Designing a helical minibinder for ribosomal protein uS9

A tryptophan lies on a strand of uS9, the small ribosomal subunit protein from Geotalea uraniireducens, with tyrosines on neighboring strands and an arginine and a lysine close by. This surface is the site for a 91-residue, three-helix binder. Every structure and binding outcome here comes from computation, and nothing has been measured.

Target sequence: MAAASFYGTGKRKSSIARVWLKPGTGVITVNHKTLDEYFGRETSKMVVKQPLELTENMGKFDIYVTVCGGGDSGQAGAIKHGITKALLEVDAALRGTLKKAGFVTRDSRIKERKKYGKKAARASFQFSKR

Starting binder: SYEERGLRKMDEFQARLERLADLVEEKADSMSDEEIERILERIEELKSEANDAFLTVFENLNDPEIVQRALRRQTELIDQMDELAEVLRNQ

Here is the predicted structure of the unmutated complex.
Amino acid sequence: MAAASFYGTGKRKSSIARVWLKPGTGVITVNHKTLDEYFGRETSKMVVKQPLELTENMGKFDIYVTVCGGGDSGQAGAIKHGITKALLEVDAALRGTLKKAGFVTRDSRIKERKKYGKKAARASFQFSKR
Amino acid sequence: SYEERGLRKMDEFQARLERLADLVEEKADSMSDEEIERILERIEELKSEANDAFLTVFENLNDPEIVQRALRRQTELIDQMDELAEVLRNQ
């Protein structure tokens, strides 16, 4: 168990993405294909990369994604959300930057929130912030 | 499929993680700082091991022996989460 890996899930409309980050060289794999192979549209690929660019993490992680449901734009949004969530596991200090950019929002403006990770991060922040 | 089973086990693990975080907050006043640190370290170990177990499934779909061991590992980790939750409930 040498290198740490980080996990986040994202949701947009009916799309659900599960995202793993490992320290690496910037390879992004979506449903066993490269990002370019999976998304034909440049805008979808740009959407996926936004949280990495915003946090200056392009090229630092290999990223593994499984995504299902919805269409192309919904899936790209779900992956963006999942990458954002996984980056918060890497470094909770990124929350301010990601929130200002609107990346840490509730699923589809539904009033319910996903609670996983948030409670653990809060407990970790409160007790292991050293 | 093996991948779908691994994904479901990750979902189960994440649900346990959320409950553990709630339990740590509820029981924090009944535990020493040192005990809280040990529990948080254990949780981080379990998270890392669960992520590695799923990535083993993902990366080795063509090798049933490796995948089945990794799926069993995911189940072991979920069970260890449940054991930790029981320890916390008794605080």

In the starting model, helix 1 of the binder sets E3 against target H32, L7 and D11 against R18, and M10 and Q14 against Y7. Helix 2 covers target W20 with N51, F54 and L55, and rests F58 on H32, Y64 and T66. Changes always refer to the binder. Each variant is compared with the parent sequence, meaning the best design so far.

The Q14F/A15E/D52Q/Q68S variant is predicted to bind much less tightly than the parent sequence. In the parent, Q14 lies against target Y7 and D52 hydrogen-bonds to target S5, while A15 and Q68 have no lasting contact. The variant finds no reliable placement. A longer side chain at 52 may fit S5 poorly, but the four changes cannot be separated.

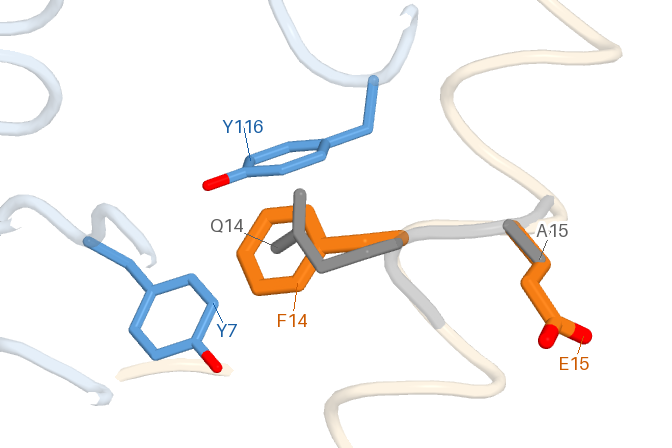
Q14F/A15E overlaid on the parent's pose near target Y7 and Y116, with old side chains gray, new ones orange and target residues blue. Throughout, dashed lines are the polar contacts of just the one model drawn; the text goes by what most predictions agree on, which may be fewer bonds.

Within the binder, the Q14N/F58L change sharply decreases predicted affinity, and the docking becomes uncertain. Asparagine shortens the side chain facing target Y7. Leucine stays hydrophobic but lacks the flat ring that spans target H32, Y64 and T66, so both ends of the patch may lose packing.

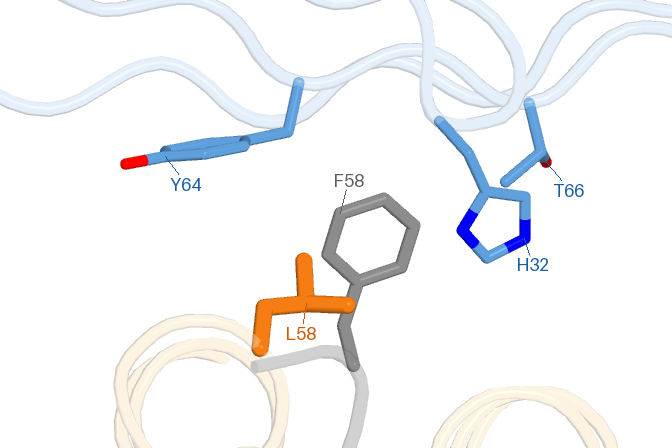
F58L beside target H32, Y64 and T66.

All told, the E3D/E18D variant is expected to bind far more weakly. E3 hydrogen-bonds to target H32, whereas E18 has no regular partner. Aspartate keeps the charge but has less reach and favors helices less. Either effect could matter, and no dependable complex emerges to distinguish them.

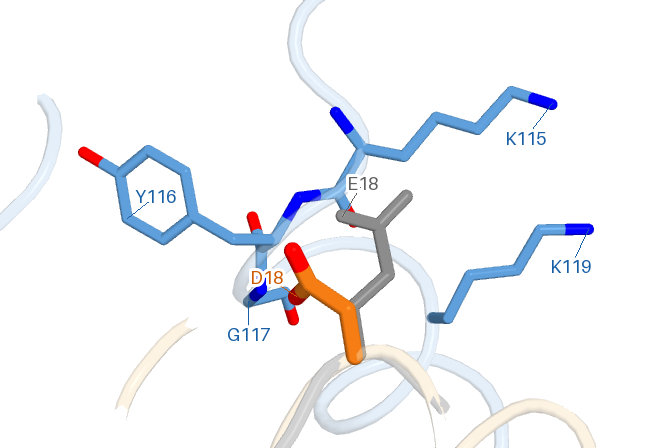
E18D overlaid on the parent's pose near target K115, Y116, G117 and K119.

The F54H/L55E variant binds much less tightly in the prediction and has no settled pose. Both original residues cover target W20, and L55 also meets Y64. Putting a polar ring and a charge against these aromatics probably spoils a hydrophobic patch.

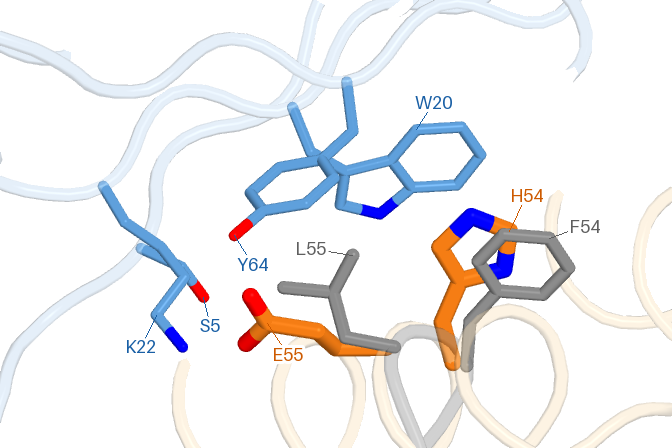
F54H/L55E overlaid on the parent's pose near target S5, W20, K22 and Y64.

The L7D/D22E change greatly lowers computed affinity. L7 packs against target R18, and D7 forms a salt bridge with it instead, but with the binder docked differently. Position 22 stays out of contact. The new charge pair apparently does not make up for losing the original arrangement.

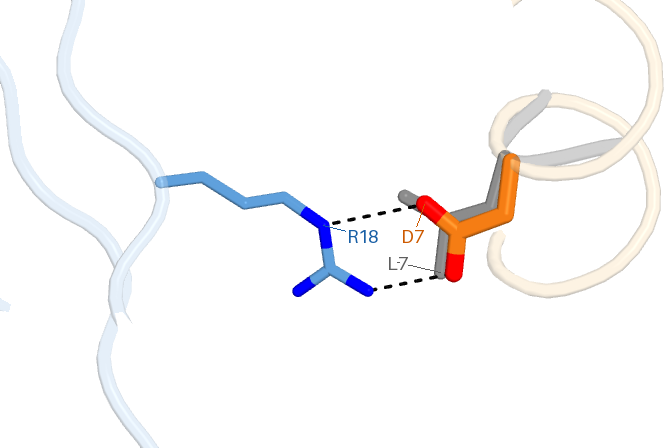
L7D beside target R18, with the parent overlaid on the new pose.

Overall, E3T/Q14M/E37N/F58A is modelled as a far weaker binder, with no trustworthy placement. Alanine removes the ring lying on target H32, Y64 and T66, and threonine may be too short to keep the hydrogen bond to H32. The contact with target Y7 is also altered, while E37 has none to lose. Loss of the ring is a plausible cause, though not an isolated one.

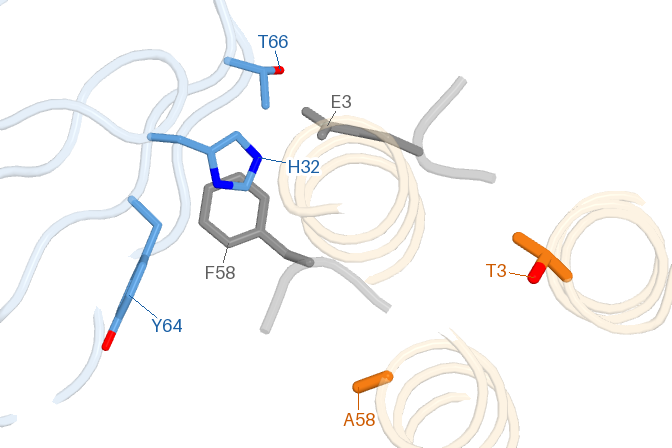
E3T/F58A overlaid on the parent's pose near target H32, Y64 and T66.

The Q14I/E18R variant is predicted to hold the target much less tightly than the parent sequence. It places a branched side chain where Q14 meets target Y7 and reverses the charge at 18, near target K115 and K119. Repulsion is conceivable, but without a credible pose the contacts offer no explanation.

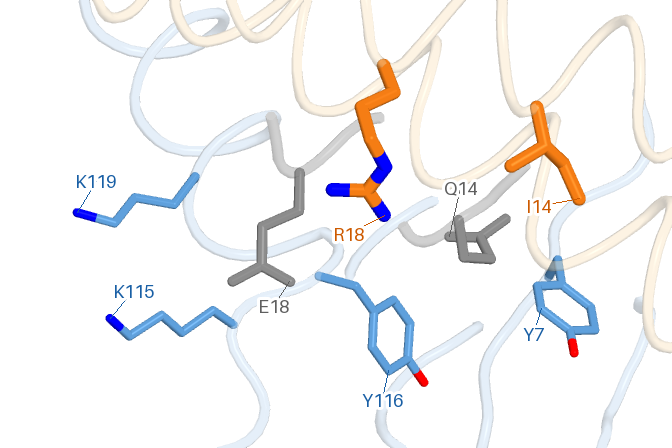
Q14I/E18R overlaid on the parent's pose near target Y7, K115, Y116 and K119.

The E3I/N51I change cuts expected affinity steeply and leaves the binding mode unresolved. N51 hydrogen-bonds to the backbone of target S5 and packs against S5 and W20, while E3 bonds to H32. Isoleucine's side chain can make neither bond, which suggests that hydrophobic bulk is a poor substitute at one or both positions.

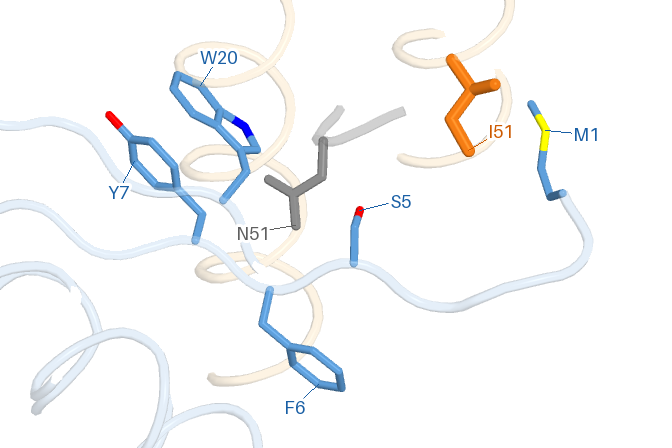
N51I overlaid on the parent's pose near target S5, F6, Y7 and W20.

Taken together, A21S/L55V gives far weaker predicted binding, and the model cannot place it with confidence. A21 makes no sustained contact, but L55 touches target W20 and Y64. Valine is a carbon smaller and may underfill that space.

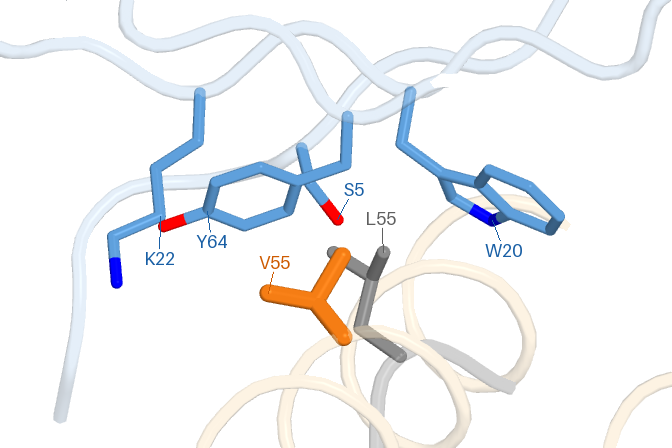
L55V beside target S5, W20, K22 and Y64.

The D52N/F58Y variant is predicted to bind more tightly and becomes the parent sequence. In a shifted pose, N52 keeps the hydrogen bond to target S5, bonds to it through its own backbone as well, and reaches the backbone of A3. Y58 preserves the packing on target H32, Y64 and T66 and gains a hydrogen bond to the H32 backbone. Each change keeps the old shape while adding a hydrogen-bond donor, so either or both may help.

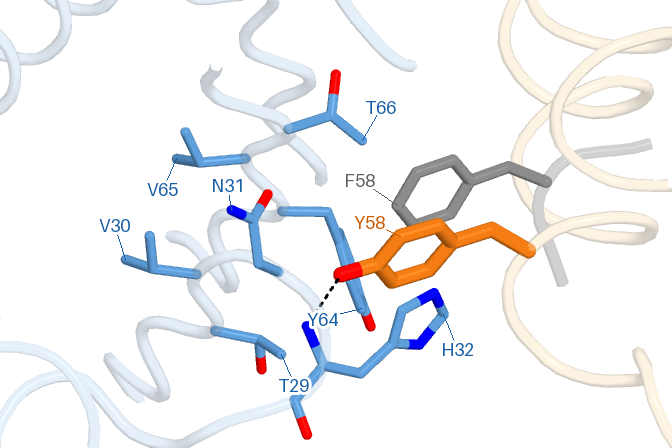
F58Y among target T29, H32, Y64 and T66.

The A21E/L55I change increases computed affinity and is carried forward. E21 forms a salt bridge with target R113, where alanine had no partner. I55 retains target W20 and Y64 and adds K22. As the pose shifts, binder V24 and E25 meet target Y116, and E25 also meets K115. The gain may come from this wider footprint, from the fit of isoleucine, or from both.

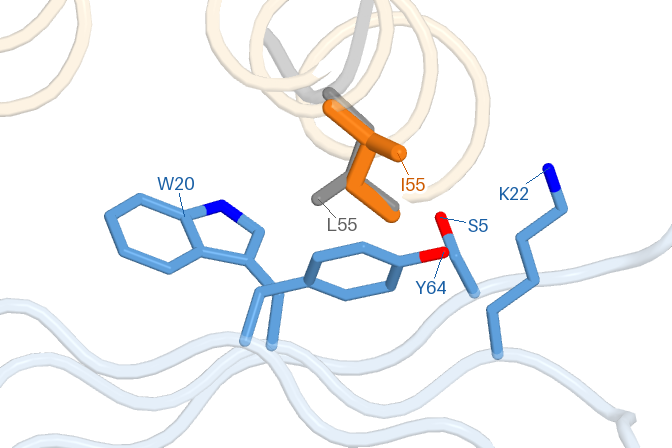
L55I beside target S5, W20, K22 and Y64.

All told, the K9R/Q14Y variant is expected to bind more weakly. Y14 lies on target Y7 as glutamine did, and position 9 remains out of contact. The binder shifts and N51 gains a hydrogen bond to target W20, but M10 loses target Y7, V24 loses Y116 and E25 loses its packing on K115. Those losses may outweigh the new bond.

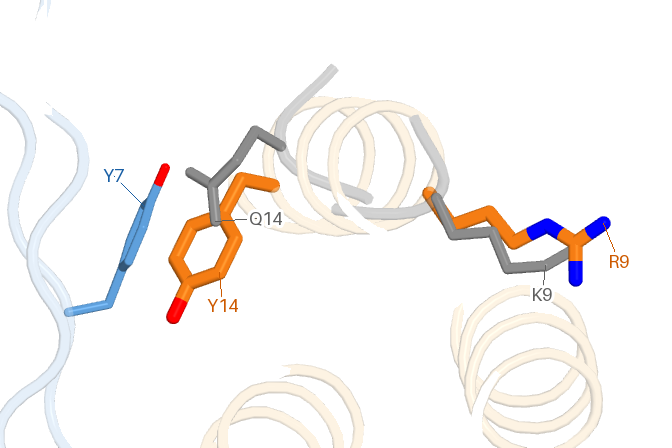
K9R/Q14Y with target Y7.

The M10H/Q14Y/E35R/I36L variant binds more tightly in the prediction and is the new parent sequence. H10 keeps methionine's packing on target Y7 and W20 and adds a hydrogen bond to W20, which binder L7 now touches too. Y14 rests on target Y7. Position 35 has no contact, and L36 gives up the one I36 made with target A120. Since Q14Y also appears in a weaker variant, histidine is an appealing explanation, although it is never tested alone.

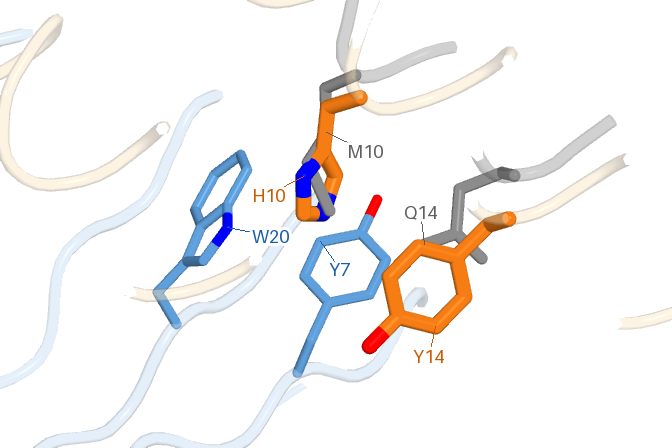
M10H/Q14Y beside target Y7 and W20.

The E21F/I55V change strongly decreases modelled affinity. In the current parent, E21 lies against target Y116 and F127. F21 goes to F125 instead, joined by binder V24 and E25 as the pose moves. V55 keeps target W20 and Y64 but loses K22. N51 also leaves W20, and the backbones of S48 and N52 lose their bonds to target S5. The new aromatic contact seems to come at the expense of helix 2, and valine again may be too small.

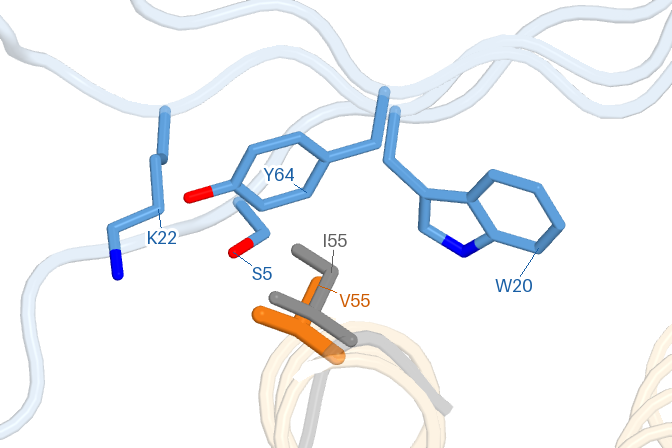
I55V beside target S5, W20, K22 and Y64.

On the whole, E25R/L40F/K47S/F54L is predicted to bind far more weakly, without a convincing pose. Serine cannot maintain the K47 salt bridge to target E89, and leucine removes a ring from target W20. E25 and L40 have no consistent contacts in this parent, although R25 brings positive charge toward a lysine-rich stretch of the target. Any of these could contribute.

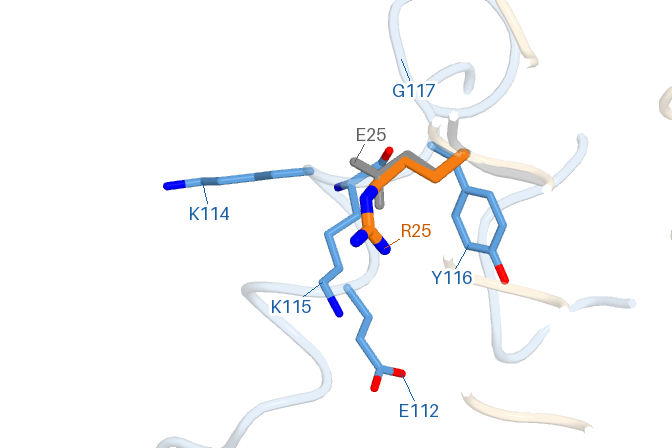
E25R overlaid on the parent's pose near target E112, K114, K115 and Y116.

The Y14W/E25Q variant is expected to bind less tightly than the parent sequence. W14 still meets target Y7 and Q25 only grazes K115 and Y116, while binder L7 loses contact with target W20. The larger ring may nudge helix 1, or the lost charge may weaken attraction to the nearby lysines.

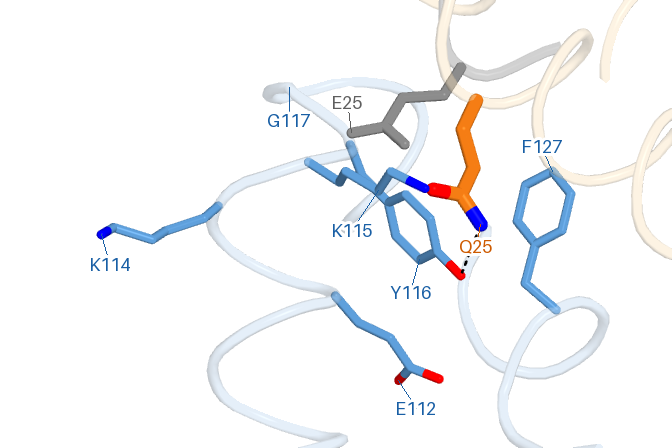
E25Q near target E112, K114, K115, Y116 and F127.

The best design is the start plus M10H/Q14Y/A21E/E35R/I36L/D52N/L55I/F58Y. Its predicted binding is far better than that of the starting binder, and its interface is modelled with confidence.

Final binder: SYEERGLRKHDEFYARLERLEDLVEEKADSMSDERLERILERIEELKSEANNAFITVYENLNDPEIVQRALRRQTELIDQMDELAEVLRNQ

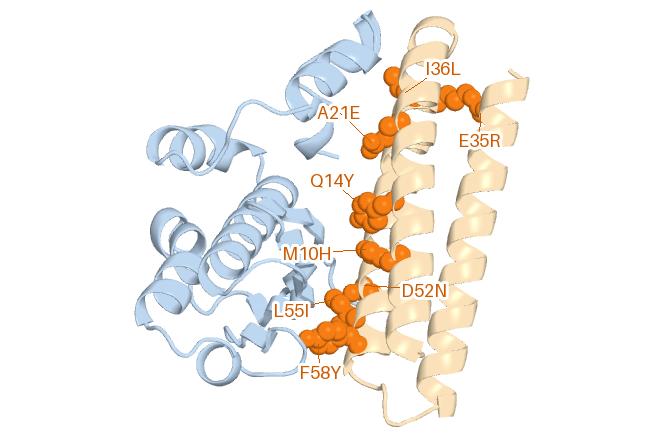
The final complex, with the target pale blue, the binder pale orange and the changed side chains as orange spheres.

The predictions favor a binder that surrounds target W20 with hydrophobic L7, F54 and I55, alongside H10, which both packs and hydrogen-bonds. They favor a tyrosine at 58, whose ring covers target H32, Y64 and T66 and whose hydroxyl can reach the backbone, and small polar residues at 48, 51 and 52 to bond with the target around S5. Y14 on target Y7 and E21 on Y116 and F127 extend the interface. Around the edge, binder E3 hydrogen-bonds to target H32, while D11, K47 and E59 pair with target R18, E89 and K22. Binder E44 sits near the like-charged target E89 and remains untested.

Because every variant combines changes, the warnings are inferences. The predictions argue against losing the aromatic rings at 54 and 58, shrinking 55 to valine, putting acids at 7 or 55, and removing the hydrogen-bonding reach of 3 and 51. They also disfavor new contacts that cost helix 2 its hold on target S5 and W20.